The starting design is an antibody Fv that sits against a Bacillales protein, the viral late gene transcription factor 3 zinc ribbon domain-containing protein, mainly through CDR-H2, CDR-H3 and CDR-L3.

Target: MKIGEVKDDDKVIIDGFEFYGHIVHKQCCSKCKFNLVYYEDFDAYFCPKCNRWTESRCNDPKCKYCPNRPEKPISHK

Starting design: VH: EVQLVESGGGLVQPGRSLRLSCAASGFTFSSYKMNWVRQAPGKGLEWVSGINNGSDNMSYADSVQGRFTISRDNGKNSLYLQMNSLRAEDTALYFCAKVLHQGEVTAGLDVWGQGTMVTVSS VL: QSELTQPRSVSGSPGQSVTISCTGSSSLIGSPHSLHWYQQHPGKAPKLLISGVTDRESGVPDRFSGSKSGNTASLTISGLQAEDEADYYCQSRDPSEMIGVFGTGTDVTVL

Co-folded model of the target and the binder:
Amino acid sequence: MKIGEVKDDDKVIIDGFEFYGHIVHKQCCSKCKFNLVYYEDFDAYFCPKCNRWTESRCNDPKCKYCPNRPEKPISHK
Amino acid sequence: EVQLVESGGGLVQPGRSLRLSCAASGFTFSSYKMNWVRQAPGKGLEWVSGINNGSDNMSYADSVQGRFTISRDNGKNSLYLQMNSLRAEDTALYFCAKVLHQGEVTAGLDVWGQGTMVTVSS
Amino acid sequence: QSELTQPRSVSGSPGQSVTISCTGSSSLIGSPHSLHWYQQHPGKAPKLLISGVTDRESGVPDRFSGSKSGNTASLTISGLQAEDEADYYCQSRDPSEMIGVFGTGTDVTVL
């Protein structure tokens, strides 16, 4: 898995998949210890190695992000 | 009614420890991120620490990193702040605050407690 | 490192408008969901007024409005009333560092 950050553009690249966000260098996944990544479109952190969100969905139907958040952060099969 | 009630403040000498508690009621505590915010007498608000609902993401202001530990017990609807190696500059009113939406990293703080006073003095 | 700068004080007469600025880096101000405003009366806990730059919280009068341009967010109080005399703070989070940031605070005086 190849992860890069384009600091001047606030972009993250994971195996060629590009999105707005940041690598969170101070924080790690509790399960696999990989650095967490911020996904700006969904205002949420995820572990790129586990391919899982570390932010639970809220039950508020007025939330701007949870209704549209995909089950997995990275859609690769 | 949604409520947060802080406790555990007091007068302590520098270098000592205190543990603050925050009791939550009126909402599903385990579904929400929580913060500690402090305010020194006559000064502005300073964010201190945050914790997500599952206790697997914790963050701290640089001024308290390595000395303070945030934790929660979702079974007891309680938030904690363990404050070690206290200094005079830690003197402040400490607020417990609820993050508005659990699914938003950048959400604001919609419910605040009344605060508990910590005074660090010789 | 990360700071949100506000004017120390602002004043106006009843019925006038005042505007409080909040200036910071693009990572603190550059997202529409990253900036909030709080009102604090003396001896009281802060109260969330506006979330997500523009969204008034329940019970907040429509004379309070928020906006953002570039790296500056603004809270405007139109039709200033005596009860608006309080301290006001902006607040954002820096998602790249997973930290919270409050502005320096503004004392609003009603003349």

Numbering runs sequentially along each chain, without an antibody scheme, and binder residues are marked heavy or light. CDR-H2 hydrogen-bonds to the target loop from Thr54 to Ser56, CDR-H3 lies across target Asp43 to Tyr45, and CDR-L3 meets target His22, Gln27, Tyr38 and Tyr45. Salt bridges reach target Lys26, Glu55 and Lys64. All structures and binding effects here are computed, not measured, and may be mistaken. Each mutant is compared with its parent, the best design up to that point.

What does heavy p.Asp56Glu do? In the parent, this CDR-H2 aspartate only grazes target Ser30 and Thr54.

Result: The substitution is predicted to strengthen binding, and the mutant becomes the parent. Glutamate rests against target Thr54, although heavy Val105 loses contacts with target Tyr38 and Ala44 and a backbone hydrogen bond to target Asp43. The extra methylene probably gives the same charge a more useful reach.

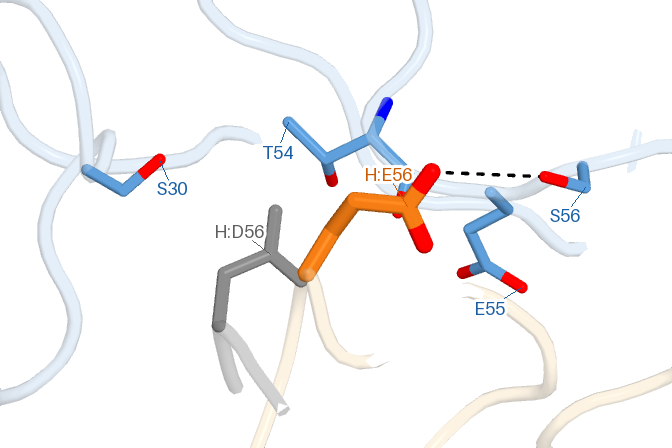
Heavy p.Asp56Glu, with the old side chain in gray, the new one in orange, and target Ser30, Thr54, Glu55 and Ser56 in blue. The close-ups each come from a single predicted structure, whose polar contacts are dashed; the text follows the consensus of the predictions, so the two can differ.

How does heavy p.Asn57Asp fare? This CDR-H2 asparagine hydrogen-bonds to both the backbone and the side chain of target Thr54.

Result: Binding is predicted to weaken, so the parent stays. The aspartate loses those bonds and puts a negative charge near target Glu55. Exchanging a hydrogen-bond donor for a repelling charge likely outweighs the contacts that CDR-H3 gains.

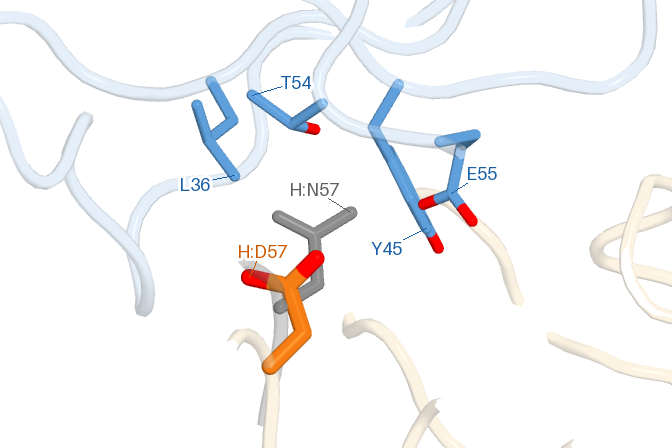
Heavy p.Asn57Asp beside target Leu36, Tyr45, Thr54 and Glu55.

What follows from heavy p.Glu104Thr in CDR-H3? The parent's glutamate makes only glancing contact with target Asp43.

Result: Threonine is predicted to weaken binding and is not kept. It leans on target Tyr65, while the salt bridge from light Glu97 to target Lys26 disappears. A short, beta-branched residue may suit this loop poorly, but the local contacts give no clear explanation.

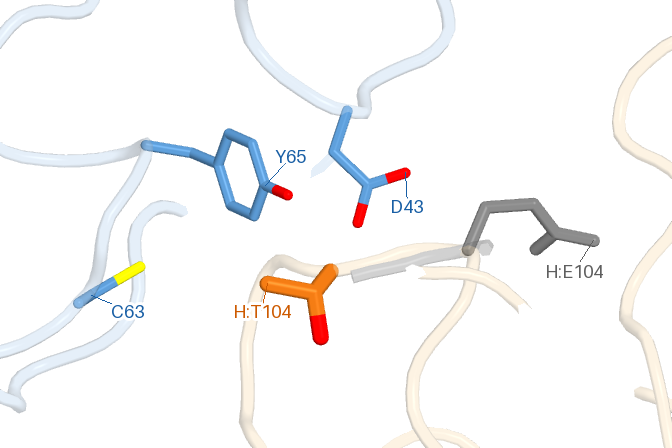
Heavy p.Glu104Thr near target Asp43, Cys63 and Tyr65, with the parent overlaid on the mutant's pose.

What happens with light p.Pro32Arg? This CDR-L1 proline has no consistent contact with the target.

Result: The change is predicted to strengthen binding and is carried forward. Arginine lies against target Tyr20 and forms a salt bridge with target Glu40. Elsewhere, heavy Glu56 gains a hydrogen bond to target Ser30, and heavy Val105 recovers its backbone bond with target Asp43. The benefit could come from the new contacts, from freeing a backbone that proline constrains, or from both.

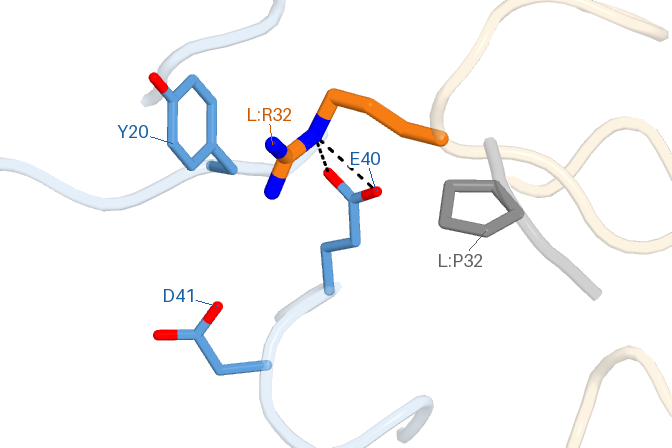
Light p.Pro32Arg near target Tyr20, Glu40 and Asp41, with the parent overlaid on the mutant's pose.

How does binding respond to heavy p.Gly54Asn? The glycine, in CDR-H2, makes no lasting contact with the target.

Result: Predicted binding strengthens, and this mutant is the new parent. The asparagine hydrogen-bonds to target Ser56, and heavy Asn52 gains a hydrogen bond to target Glu55. A neutral amide plausibly extends the polar network along this target loop without adding charge.

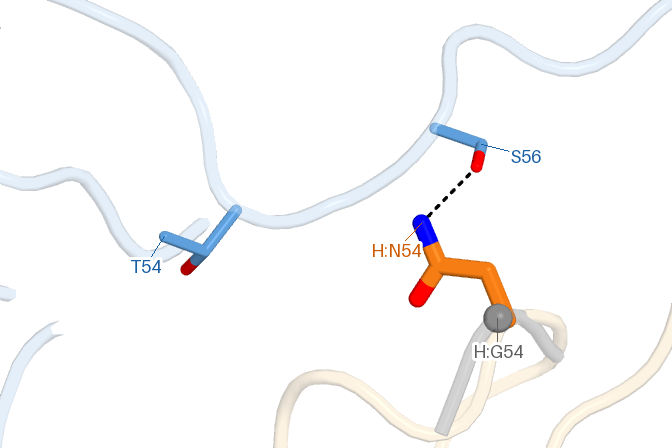
Heavy p.Gly54Asn with target Thr54 and Ser56.

What is the effect of light p.Met98Phe? The methionine, in CDR-L3, nestles against target Gln27 and Tyr45.

Result: This substitution is predicted to weaken binding greatly, and methionine stays. Phenylalanine touches the same residues. Further off, light Arg32 gains a hydrogen bond to target Tyr20, and heavy Asn52 loses its bond to target Glu55. These shifts hardly explain so large a drop, but a rigid ring may fit badly where a flexible chain can adapt.

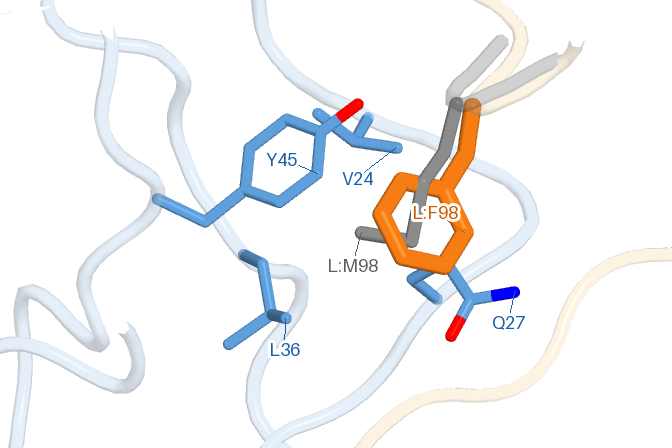
Light p.Met98Phe among target Val24, Gln27, Leu36 and Tyr45.

What comes of light p.Glu97Gln? This CDR-L3 glutamate forms a salt bridge with target Lys26.

Result: Predicted binding is about the same, and the parent is retained. Glutamine hydrogen-bonds to the same lysine, which suggests that a neutral polar partner can stand in for the charged one.

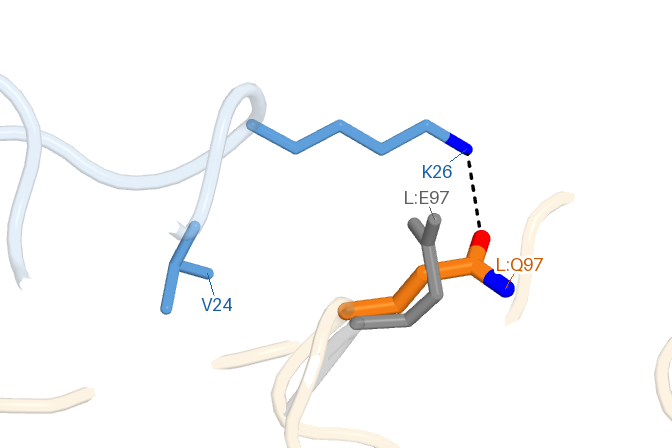
Light p.Glu97Gln beside target Val24 and Lys26.

How does heavy p.Glu56His compare? In the current parent, the glutamate hydrogen-bonds to target Ser30, makes a salt bridge with target Arg52 and rests on target Thr54.

Result: Histidine is predicted to weaken binding, so glutamate remains. The ring merely brushes target Thr54, and the backbone hydrogen bond between heavy Met58 and target Gln27 is also lost. Taken with the aspartate comparison, this suggests that the position benefits from both length and negative charge.

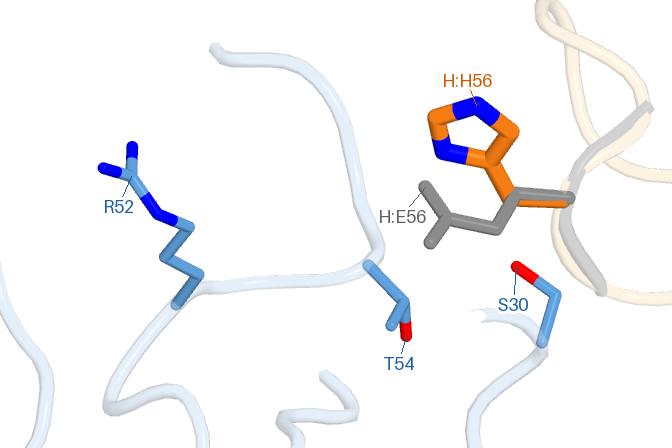
Heavy p.Glu56His with target Ser30, Arg52 and Thr54.

What does light p.Arg32Met do? The arginine lies along target Tyr20 and Glu40, pairing its charge with the latter.

Result: Binding is predicted to weaken, and the mutant is set aside. Methionine finds no stable contact with the target. A long nonpolar chain probably has little to offer beside an acidic residue.

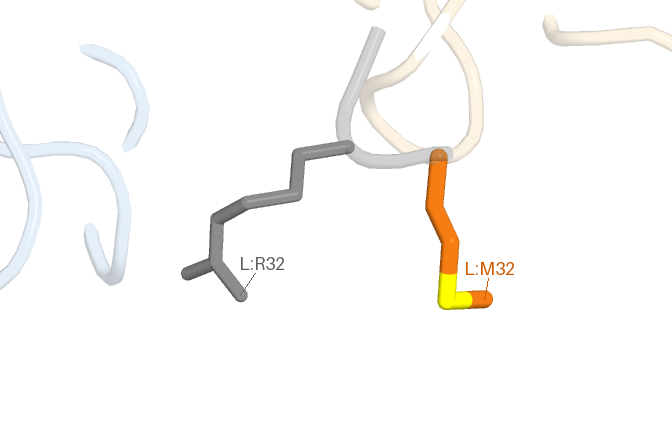
Light p.Arg32Met, with the parent overlaid on the mutant's pose and no target residue close enough to draw.

What happens with light p.Pro95Phe in CDR-L3? The proline sits against target Tyr38, and its backbone hydrogen-bonds to target Tyr45.

Result: The prediction is essentially unchanged, so proline stays. Phenylalanine keeps both interactions and also reaches target His22. Light Ser96 shifts from target His22 to His25, heavy Asn57 settles against target Thr54, and heavy Val105 leaves target Tyr38. The gains and losses may simply cancel.

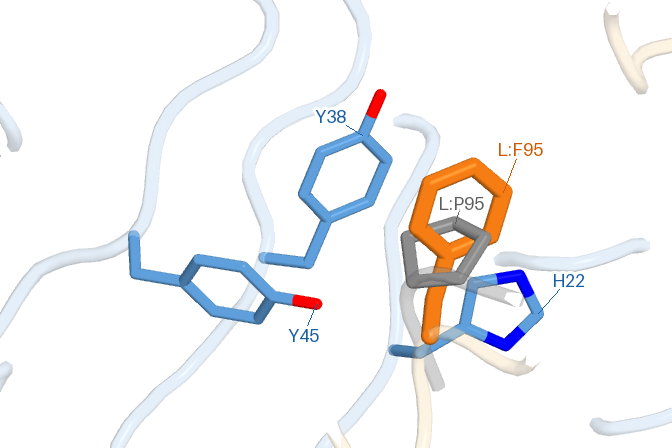
Light p.Pro95Phe near target His22, Tyr38 and Tyr45.

How does light p.Arg32Gly fare? The parent's arginine contacts target Tyr20 and holds the salt bridge to target Glu40.

Result: Binding is predicted to stay about level, and arginine is kept. Glycine only skims target Glu40, and heavy Val105 loses contact with target Tyr38, so the contacts do not explain the tie. The salt bridge appears dispensable. Perhaps glycine compensates with a backbone freedom that neither proline nor methionine offers.

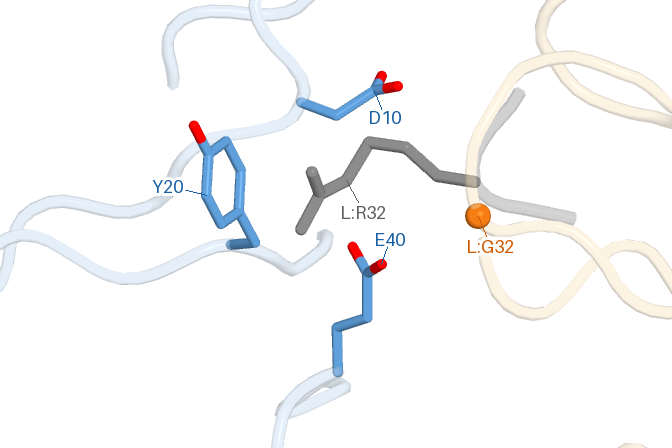
Light p.Arg32Gly with target Asp10, Tyr20 and Glu40.

What follows from heavy p.Thr106Ile? This CDR-H3 threonine presses against target Asp43 and hydrogen-bonds to it through both backbone and side chain.

Result: The substitution is predicted to weaken binding and is dropped. Isoleucine makes only faint contact with target Tyr38, Asp43 and Tyr65, and heavy Val105 comes away from target Tyr38. Both side chains are beta-branched, so the likely cost lies in replacing the hydroxyl with a larger nonpolar group next to a carboxylate.

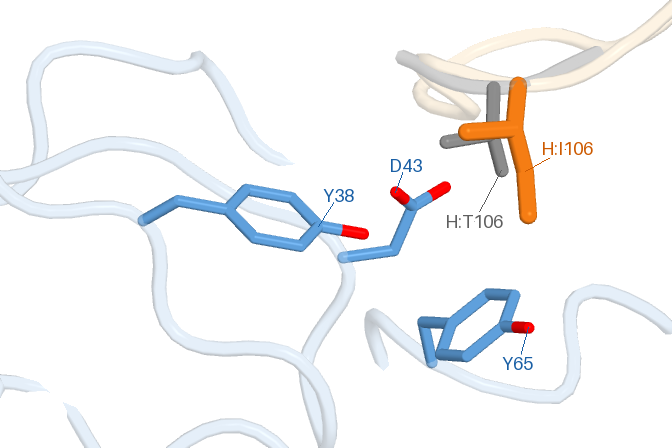
Heavy p.Thr106Ile among target Tyr38, Asp43 and Tyr65.

What is the effect of light p.Arg32Lys? Here again, the arginine touches target Tyr20 and pairs with target Glu40.

Result: Lysine leaves predicted binding much as it is, and the parent stands. It contacts target Glu40 but lacks the salt bridge and the contact with target Tyr20. Its positive charge near the glutamate may be why it fares better than the similarly long methionine.

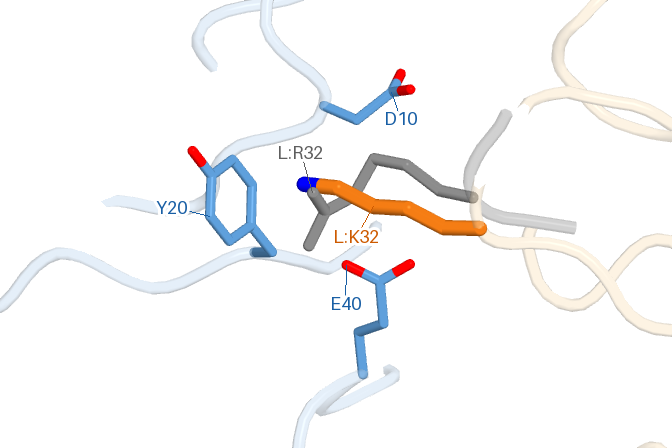
Light p.Arg32Lys beside target Asp10, Tyr20 and Glu40.

How does binding respond to light p.Ser96Phe? The serine, in CDR-L3, rests against target His22.

Result: Predicted binding weakens sharply, so serine remains. Phenylalanine still touches target His22, while heavy Val105 loses its contact with target Tyr38. That loss also occurs in mutants that tie with the parent, so it is unlikely to account for the drop. The ring may be too bulky for this spot.

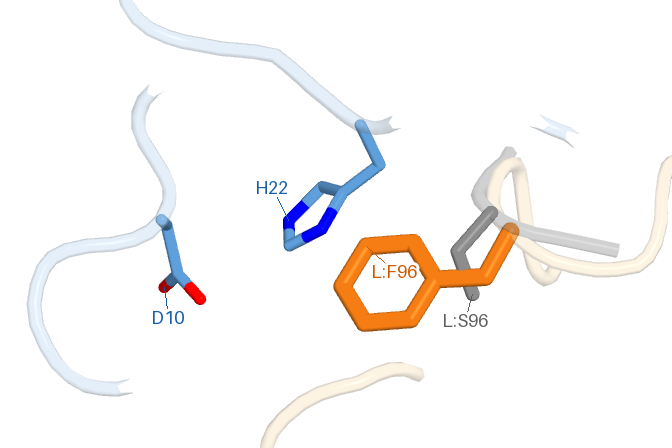
Light p.Ser96Phe with target Asp10 and His22.

What comes of heavy p.Glu104Ile? In the current parent, the glutamate lies against target Tyr65, close to the like charge of target Asp43.

Result: Isoleucine is predicted to weaken binding and is not adopted. It removes the apparent repulsion and touches target Cys63 and Tyr65, so the contacts leave the outcome unexplained. Like threonine, it is uncharged and beta-branched, and either property could be the cost.

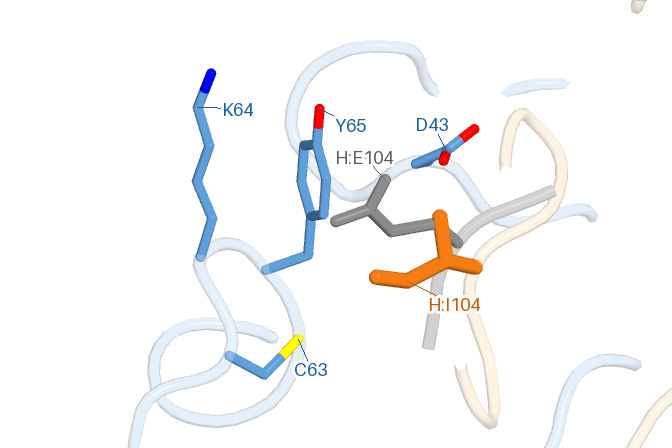
Heavy p.Glu104Ile near target Asp43, Cys63, Lys64 and Tyr65.

How does light p.Pro95Val compare? The proline meets target Tyr38 and makes a backbone hydrogen bond to target Tyr45.

Result: No appreciable change in binding is predicted, and the parent is kept. Valine preserves both interactions, although heavy Met58 loses its bond to target Gln27 and heavy Val105 its contact with target Tyr38. The position probably tolerates different nonpolar side chains because its hydrogen bond uses the backbone.

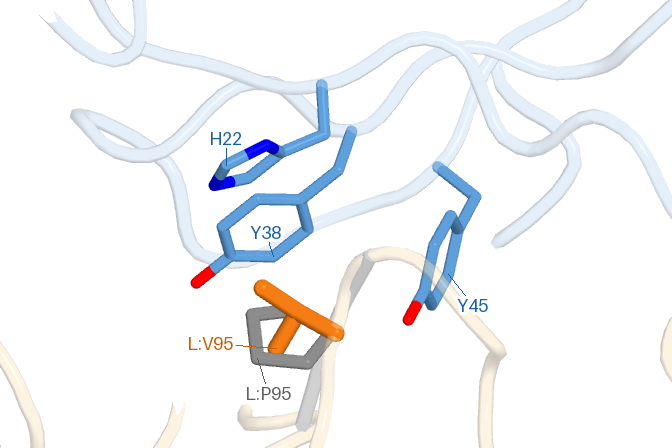
Light p.Pro95Val beside target His22, Tyr38 and Tyr45.

The best design in the series carries heavy p.Gly54Asn/p.Asp56Glu and light p.Pro32Arg. Together these substitutions are predicted to strengthen binding greatly over the start, and the interface is modelled with confidence.

Final design: VH: EVQLVESGGGLVQPGRSLRLSCAASGFTFSSYKMNWVRQAPGKGLEWVSGINNNSENMSYADSVQGRFTISRDNGKNSLYLQMNSLRAEDTALYFCAKVLHQGEVTAGLDVWGQGTMVTVSS VL: QSELTQPRSVSGSPGQSVTISCTGSSSLIGSRHSLHWYQQHPGKAPKLLISGVTDRESGVPDRFSGSKSGNTASLTISGLQAEDEADYYCQSRDPSEMIGVFGTGTDVTVL

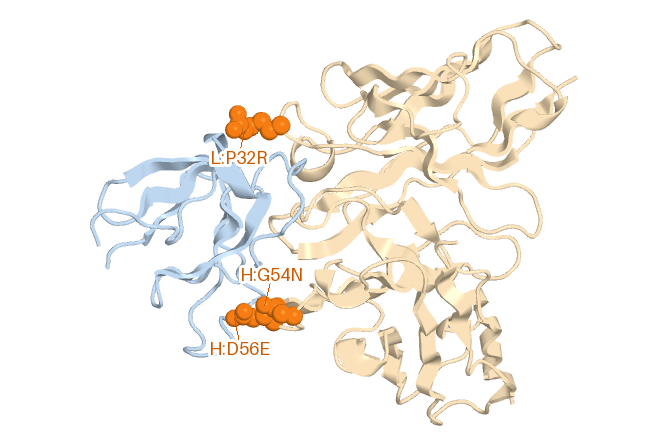
The whole final complex, with the target in pale blue, the binder in pale orange and the side chains that differ from the start as orange spheres.

Against this target, the predictions favor a polar CDR-H2 along the loop from Thr54 to Ser56. That means neutral amides at heavy 54 and 57, and a long acidic side chain at heavy 56 to reach target Ser30 and Arg52. Target Glu55 pairs with heavy Lys33, and an acid beside it at heavy 57 is best avoided. In CDR-H3, the predictions favor threonine's hydroxyl at heavy 106 for target Asp43, and glutamate over threonine or isoleucine at heavy 104.

On the light chain, they favor a small residue at 96 and flexible methionine at 98, and phenylalanine at either brings the largest predicted losses. Light 95 accepts proline, valine or phenylalanine against target Tyr38, and light 97 can meet target Lys26 with an acid or an amide. Near target Glu40, light 32 does about equally well with arginine, lysine or glycine, while proline and methionine are the residues to avoid.